Mutating an antibody Fv against an HMA domain-containing protein

The target, an HMA domain-containing protein from Micrococcales: MTTSTFKITGLTCGHCVNAVKEEVGELAGVESAEVELVKGGESTLTIQADRALTKADIAPAIEEAGESYAIVG

The starting Fv (each chain numbered sequentially; H: marks heavy, L: light, and target residues have no prefix): VH: EVKLVESGGGLVQPGGSLRLACATSGFTFDKTWMSWVRQPPGKALEWLGFISSGASGDTTEYSASVKGRFTISRDNSQSSLYLQMNTLRAEDSATYYCAREDKKRGFGLEYWGQGTLVTVSA VL: DIVMTQSPSSLAVSAGEKVTMNCKSSQSLRIEGHPNQYLAWYQQKPGQSPKLLIYWASTRYSGVPDRFTGSGSGTDFALTISSVQAEDLAVYYCKQSFDPPTFGGGTKLEIK

Modelled complex:
């Protein structure tokens, strides 16, 4: 399994975390997704998958999770 | 046309249990987050919890007032949402609503059922 | 939990008047780097279920008349009805979703 890490803004609570985990977890080859929440700041998304993921790979999932979220690193 | 219809309300004694149902139609239920909200007579709205549409199973979250006593579940094959209420107390007396939640657009509760009345009384 | 305090608890106005009702949160609802705040307004007419009016503090939900305007930021939010009509008789609730969701106590609007 390969770990990919991203910074996401716009997350505030368990609802936001659950939405991101749900959509990212549906991506092909993803085993798990975890979010270290920083309320209203830069949260860390950590993904275990069968390959390294890029921003382009996760962008559709983040968009589907919520219109106010953004990948910033 | 989106429709949500709650049922299962009634009179129950303190300490008792009740199961509410929310029948849905007019949307893709299995892709949709759902919430339960209650309103005691003449009082404000209170959010109770939600259930997600996760691929490997449904994730739930509950308000502190009902956590441990209430369980939200769904049956996607029947497009139905459920609220199992255990250890009922007088303060649980309220009209109970199911609502469709828009996770993409700020978690707004876009559609609500007409509600079902629960009365907890000795 | 974030406490949402609405004021006034009730008010009565004549049709055609402009009204503003307020919603105050016990902590800031601002999101770093985003204009959107997880604050919604609901309208509940007598004997009816609530209806979503405003989400993200200021965005009108589909079908909501232009006379309804949501505003505010941080801890202070307002719902303004620019020209009240008879059918606007309702209780109005704000709800935050920044933390586990909580509703305000409501503002009852009556038409004289």
């Amino acid at each position: 399994m390969t770990t990919s890490t991203f910074k996401i803004t716009g997350l505030t609570c368990g609802h936001c975390v659950n939405a991101v985990k749900e959509e990212v977890g549906e991506l092909a080859g993803v085993e798990s997704a975890e979010v270290e929440l920083v309320k209203g700041g830069e949260s860390t998304l950590t993904i275990q998958a069968d390959r390294a993921l890029t921003k382009a790979d996760i962008a559709p999932a983040i968009e589907e999770a919520g219109e106010s979220y953004a990948i910033v690193g | 046309e989106v429709k949500l219809v709650e049922s299962g309300g009634g009179l129950v004694q303190p300490g008792g249990s009740l199961r509410l149902a929310c029948a849905t139609s007019g949307f893709t239920f299995d892709k949709t987050w759902m919430s339960w909200v209650r309103q005691p007579p003449g009082k404000a709205l209170e959010w109770l919890g939600f259930i997600s549409s996760g691929a490997s199973g449904d994730t739930t979250e509950y308000s502190a007032s009902v956590k441990g006593r209430f369980t939200i579940s769904r049956d996607n094959s029947q497009s139905s949402l459920y609220l199992q209420m255990n250890t009922l107390r007088a303060e649980d007396s309220a009209t109970y609503y199911c609502a469709r939640e828009d996770k993409k657009r700020g978690f707004g509760l876009e559609y609500w059922g007409q509600g079902t009345l629960v009365t907890v009384s000795a | 939990d974030i406490v949402m305090t609405q004021s006034p608890s009730s008010l009565a106005v004549s049709a055609g008047e402009k009204v503003t009702m307020n919603c105050k949160s016990s902590q800031s609802l601002r999101i770093e780097g985003h204009p959107n705040q997880y604050l919604a307004w609901y309208q509940q007419k007598p004997g009816q279920s609530p209806k979503l009016l405003i989400y993200w503090a200021s965005t009108r939900y589909s079908g909501v008349p232009d006379r309804f305007t949501g505003s505010g930021s941080g801890t202070d939010f307002a719902l303004t009805i620019s020209s009240v009509q008879a059918e606007d008789l309702a209780v109005y609730y704000c709800k935050q979703s920044f933390d586990p969701p909580t509703f305000g106590g409501g503002t009852k609007l009556e038409i004289k």

All structures and binding outcomes here are computed predictions, and none has been measured.

1. What happens to binding with S to W at position H:52? Prediction: Binding decreases. H:S52 only grazes target E22, and the variant cannot be placed reliably, so there may be too little room for an indole ring. The starting design remains the template, the best design so far.

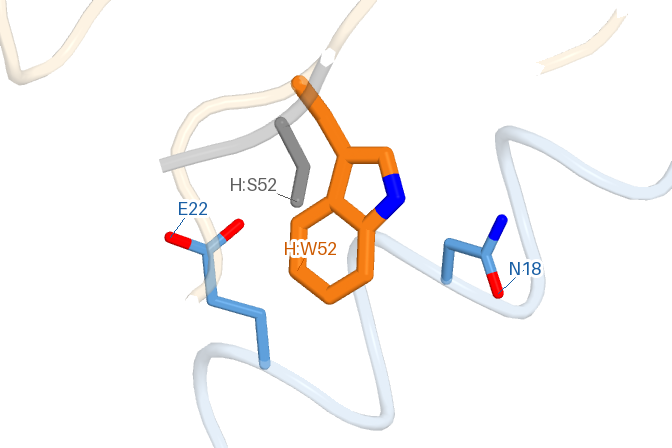
S to W at position H:52, with the old side chain gray, the new one orange, and target N18 and E22 blue. Throughout, dashed lines are the polar contacts of just the one model drawn; the text goes by what most predictions agree on, which may be fewer bonds.

2. Is F to S at position H:107 a help, a hindrance, or neither? Prediction: A major hindrance. H:F107 rests against target H15 and C16, a surface serine is probably too small and polar to cover. No dependable pose emerges, and the template stands.

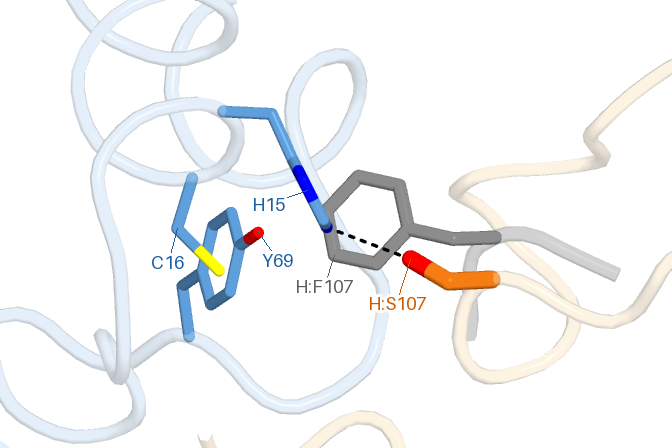
F to S at position H:107, with target H15, C16 and Y69.

3. Is it harmful or helpful to combine E to Q at position H:101, F to D at H:107, F to S at L:98 and D to M at L:99? Prediction: Very harmful, apparently. In the template, H:E101 hydrogen-bonds to target H15, L:D99 pairs with K39, and both phenylalanines supply packing. The variant's pose is uncertain, and no single mutation can be blamed. All are dropped.

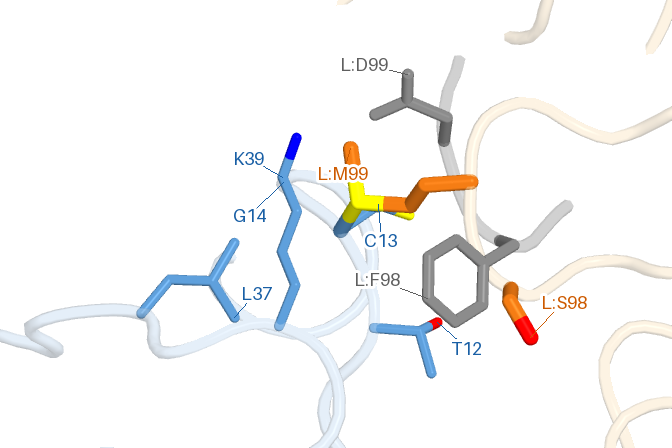
F to S at L:98 and D to M at L:99, with target T12 and K39.

4. Is the set of I to L at position L:31, E to F at L:32, Y to H at L:38 and W to E at L:56 an upgrade? Prediction: No, a steep downgrade. L:Y38 hydrogen-bonds to S68 and the G10 backbone, while L:W56 lies against E67. Histidine may fall short of those bonds and glutamate may repel E67, though the new contacts are unresolved. The template stays.

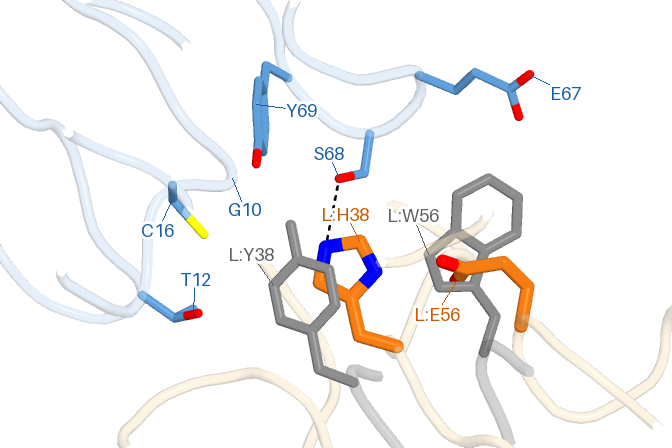
Y to H at L:38 and W to E at L:56, with target G10, E67 and S68.

5. How would S to D at position H:52, E to R at H:101, H to R at L:34 and S to R at L:97 change the interaction? Prediction: They would greatly weaken it. Arginines replace the hydrogen-bond partners of target H15 and T9, plus a small serine near T12 and C13. Crowding is plausible, but no trustworthy structure confirms it. None is kept.

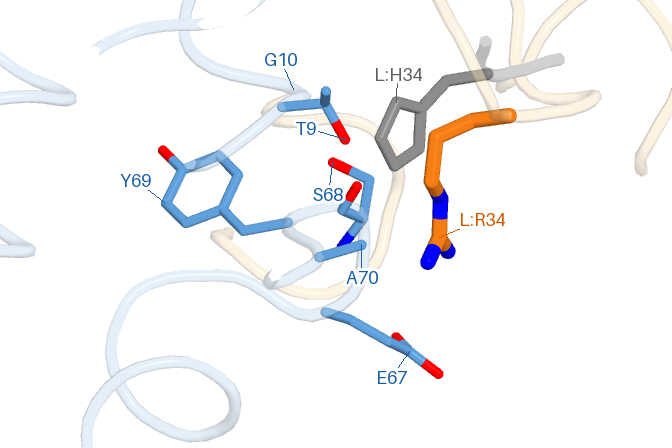
H to R at position L:34, with target T9, G10, S68 and Y69.

6. Do G to H at position H:54, R to H at H:105, F to Y at H:107 and S to V at L:97 improve complementarity? Prediction: No, binding worsens sharply. The template has a backbone hydrogen bond from H:G54 to E22, a salt bridge from H:R105 to E67, and H:F107 against target H15. Any of these could suffer in the variant, which cannot be positioned with confidence and is discarded.

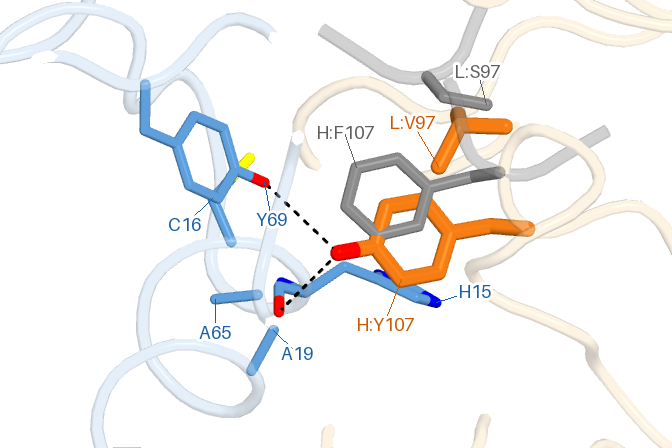
F to Y at H:107 and S to V at L:97, with target H15 and C16.

7. What happens to binding with K to E at position H:104, I to Q at L:31, D to H at L:99 and P to L at L:101? Prediction: Binding falls steeply. H:K104 and L:D99 form salt bridges with E64 and K39, respectively. Reversing one charge and removing the other probably spoils this pairing, although the variant's placement is unclear. The template holds.

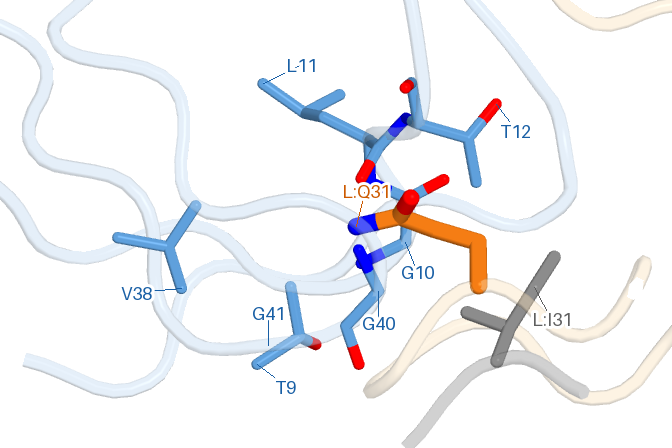
I to Q at position L:31, overlaid on the earlier pose, with target G10, T12 and G40.

8. Is E to D at position L:32 a help, a hindrance, or neither? Prediction: Neither, really. L:E32 hardly reaches G40, whereas aspartate settles against it and forms a backbone-to-backbone hydrogen bond. Elsewhere, H:F50 loses contact with N18. The charge is conserved, and the contact changes may cancel. The template keeps glutamate.

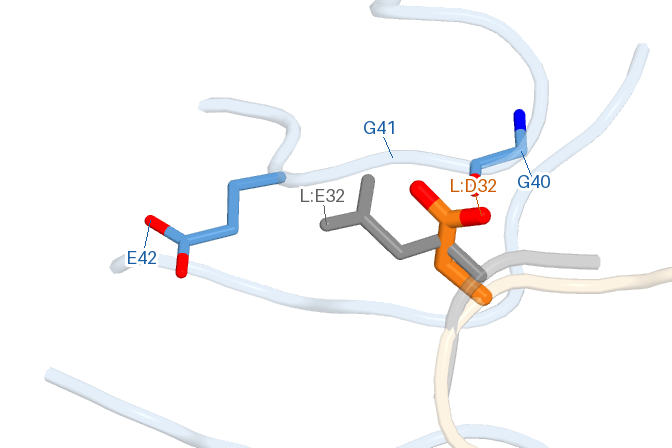
E to D at position L:32, with target G40, G41 and E42.

9. Is H to T at position L:34 harmful or helpful? Prediction: Harmful, apparently. L:H34 lies against T9, G10 and Y69 and hydrogen-bonds to T9 and the S68 backbone. Threonine gives no reliable pose and may be too short to span this patch. Histidine stays.

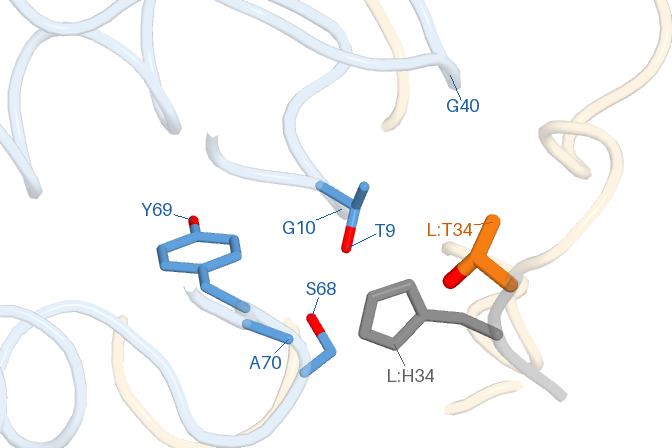
H to T at position L:34, overlaid on the earlier pose, with target T9, S68 and Y69.

10. Is the set of A to K at position H:55, S to N at H:56, G to R at H:106 and F to Y at L:98 an upgrade? Prediction: Yes, an upgrade. Where glycine makes no lasting contact, H:R106 hydrogen-bonds to T12 and touches C16. L:Y98 preserves the contacts with T12 and K39, while H:K55 and H:N56 have no steady partner. Filling space at H:106 may outweigh losses elsewhere, such as H:F107 leaving C16, but its contribution is not isolated. All four enter the template.

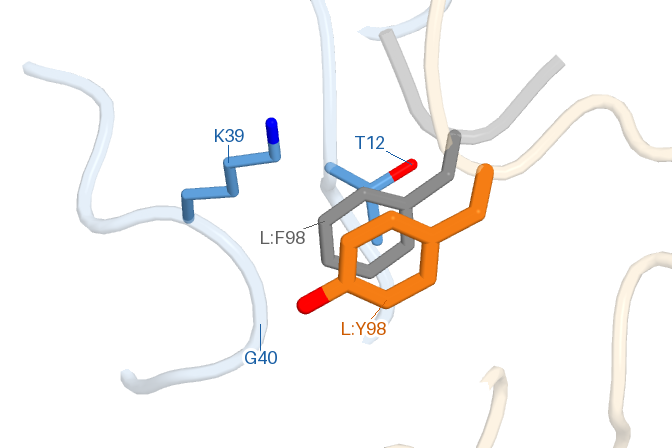
F to Y at position L:98, with target T12, K39 and G40.

11. How would K to R at position H:103, R to E at H:105, I to L at L:31 and H to Y at L:34 change the interaction? Prediction: They would weaken it. H:R103 retains the salt bridges to E22 and E23 but loses the packing against E23. H:E105 has no stable contact, perhaps repelled by E67. L:L31 trades T12 for G10, and L:Y34 trades S68 for T9. The template is unchanged.

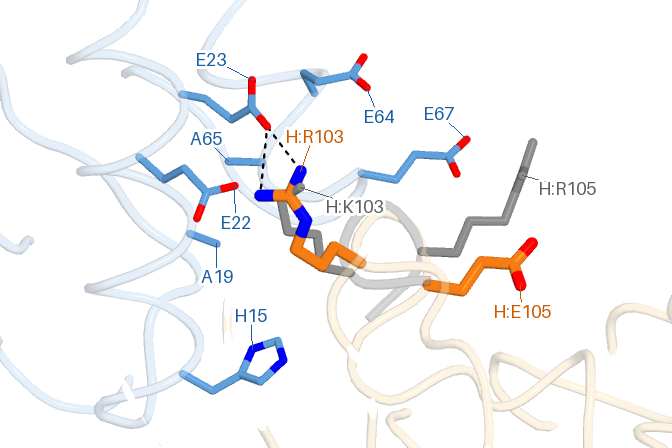
K to R at H:103 and R to E at H:105, with target E22, E23 and E67.

12. Do W to E at position H:33, S to L at H:52, R to K at H:105 and Y to H at L:98 improve complementarity? Prediction: No, binding worsens greatly. H:W33 covers target H15, N18, A19 and E22 and hydrogen-bonds to E22. Glutamate would replace that broad ring with a like charge near E22, a plausible cause, though no convincing pose is found. The set is rejected.

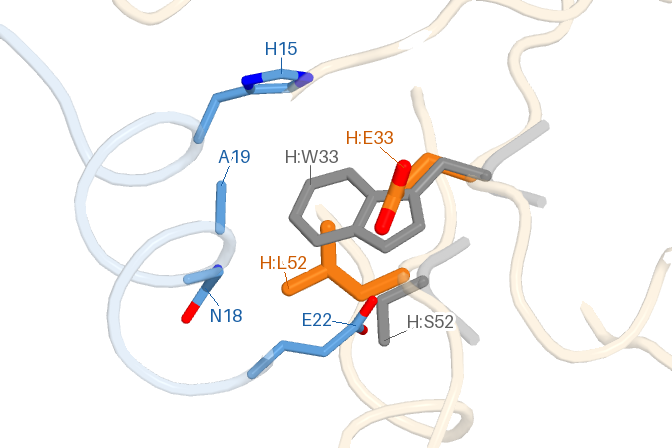
W to E at H:33 and S to L at H:52, overlaid on the earlier pose, with target H15, N18 and E22.

13. What happens to binding with G to A at position H:54, R to Y at H:105, R to I at H:106 and S to D at L:97? Prediction: Binding drops sharply. Isoleucine cannot reproduce arginine's hydrogen bond to T12, and aspartate might bury a charge near T12 and C13. With the new geometry uncertain, the cause stays open and the template stands.

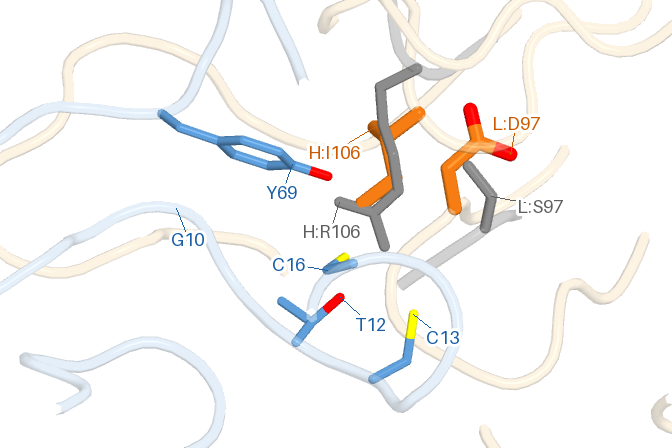
R to I at H:106 and S to D at L:97, with target T12, C13 and C16.

14. Is R to F at position H:106 a help, a hindrance, or neither? Prediction: Neither, really. Phenylalanine gives up the T12 hydrogen bond but keeps contact with C16 and reaches Y69. This suggests that neither the charge nor that bond is essential if a large side chain fits here. Arginine is retained.

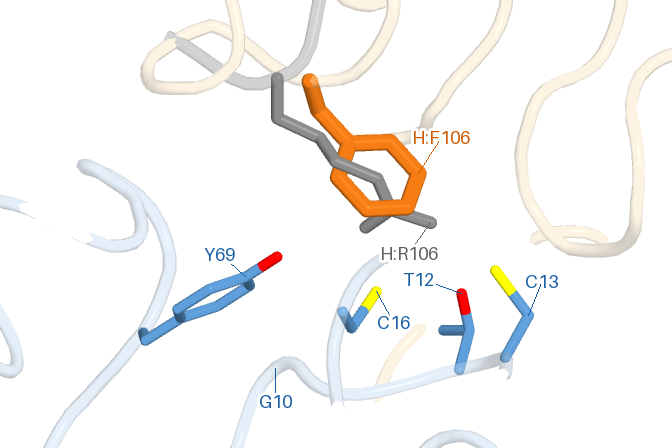
R to F at position H:106, with target T12, C16 and Y69.

15. Is H to F at position L:34 harmful or helpful? Prediction: Very helpful, apparently. Phenylalanine still lies against S68, without histidine's hydrogen bond to its backbone. L:I31 gains contact with G10 and L:Y98 with G40, while some packing elsewhere disappears. A nonpolar ring may seat the loop better, though the contacts do not explain so large a gain. L:F34 joins the template.

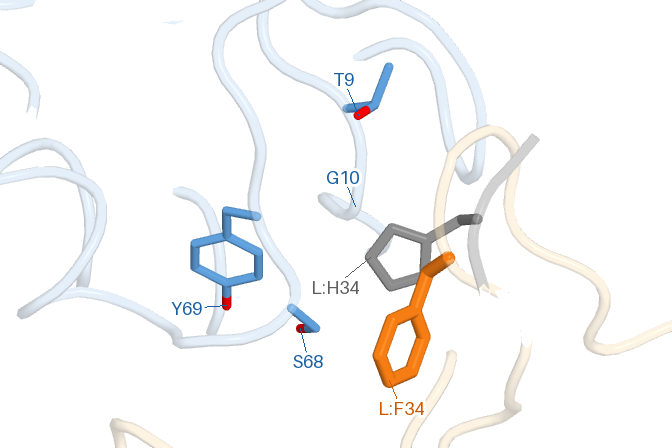
H to F at position L:34, with target T9, G10, S68 and Y69.

16. Is F to S at position L:34 an upgrade? Prediction: No, a downgrade. Serine only brushes S68, and new contacts between H:K55 and G25 apparently fail to compensate. As with threonine, a small polar side chain seems a poor substitute for a ring. Phenylalanine stays.

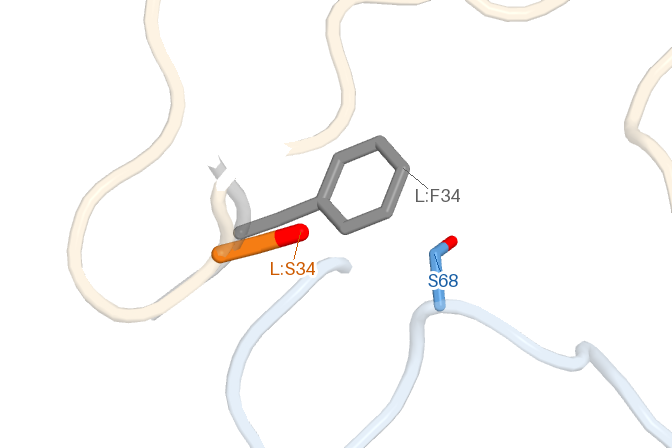
F to S at position L:34, with target S68.

17. How would S to T at position H:52, S to T at H:53, E to L at L:32 and G to N at L:33 change the interaction? Prediction: They would strengthen it. H:T52 remains peripheral, but H:T53 turns a glancing contact with E22 into packing and a hydrogen bond. L:L32 keeps the backbone bond to G40, removes a negative charge near E42 and, like L:N33, rests against T9. Closer packing and reduced repulsion may both contribute. All four enter the template.

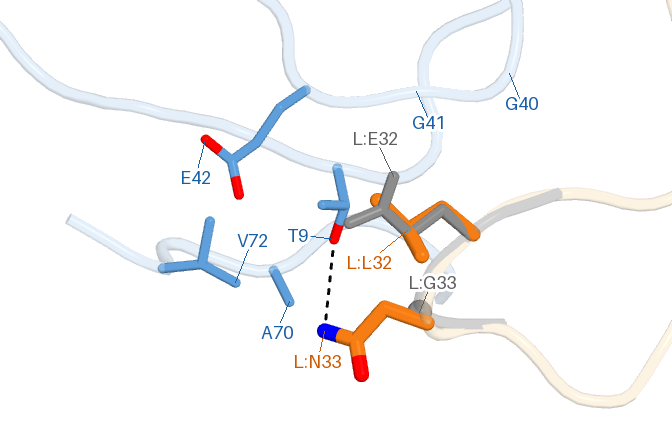
E to L at L:32 and G to N at L:33, with target T9, G40 and E42.

18. Do F to W at position H:50, N to L at L:33, F to W at L:34 and Y to R at L:98 improve complementarity? Prediction: No, binding worsens greatly. H:W50 still meets target H15 and L:W34 adds contact with E67, but L:L33 scarcely reaches T9. L:R98 replaces packing against K39 with a nearby like charge, and H:E101 loses its hydrogen bond to target H15. These losses may together explain the drop. The template is kept.

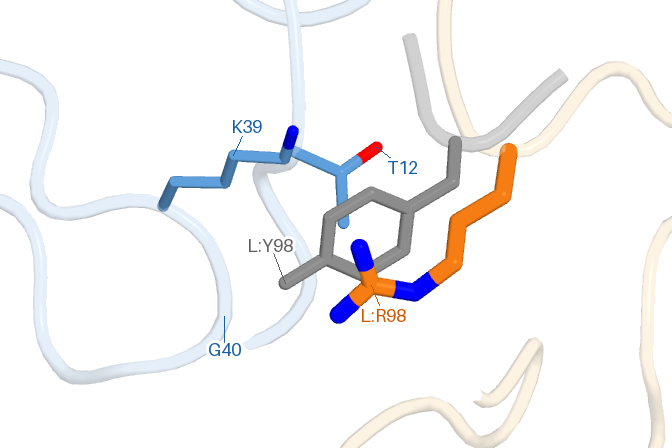
Y to R at position L:98, with target T12, K39 and G40.

The best design carries the mutations of steps 10, 15 and 17 and is predicted to bind far better than the start: VH: EVKLVESGGGLVQPGGSLRLACATSGFTFDKTWMSWVRQPPGKALEWLGFITTGKNGDTTEYSASVKGRFTISRDNSQSSLYLQMNTLRAEDSATYYCAREDKKRRFGLEYWGQGTLVTVSA VL: DIVMTQSPSSLAVSAGEKVTMNCKSSQSLRILNFPNQYLAWYQQKPGQSPKLLIYWASTRYSGVPDRFTGSGSGTDFALTISSVQAEDLAVYYCKQSYDPPTFGGGTKLEIK

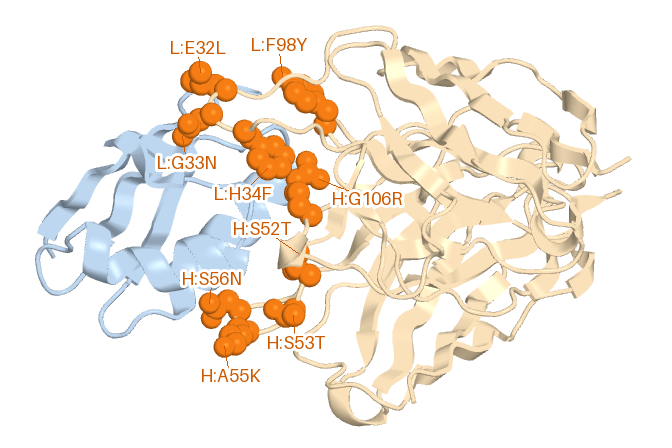
The final complex, with the target pale blue, the binder pale orange, and side chains that differ from the start as orange spheres.

Along the target helix bearing H15 and E22, the predictions favor aromatic rings at H:33 and H:107, a large residue such as arginine or phenylalanine at H:106, and hydrogen-bond partners such as H:E101 and H:T53. They also favor matched charges: H:K103 with E22 and E23, H:K104 with E64, H:K55 with E26, and L:D99 with K39.

Against the target's loops, the clearest predicted preference is phenylalanine at L:34, beside S68. Around it, the favored design has uncharged packing residues at L:31 to L:33 and tyrosines at L:38 and L:98, although support for these comes from modelled contacts and grouped mutations.

The predictions argue against small polar residues at H:107 or L:34 and against tryptophan at H:52. More tentatively, they disfavor acidic side chains facing E22, E64 or E67, and basic ones facing K39.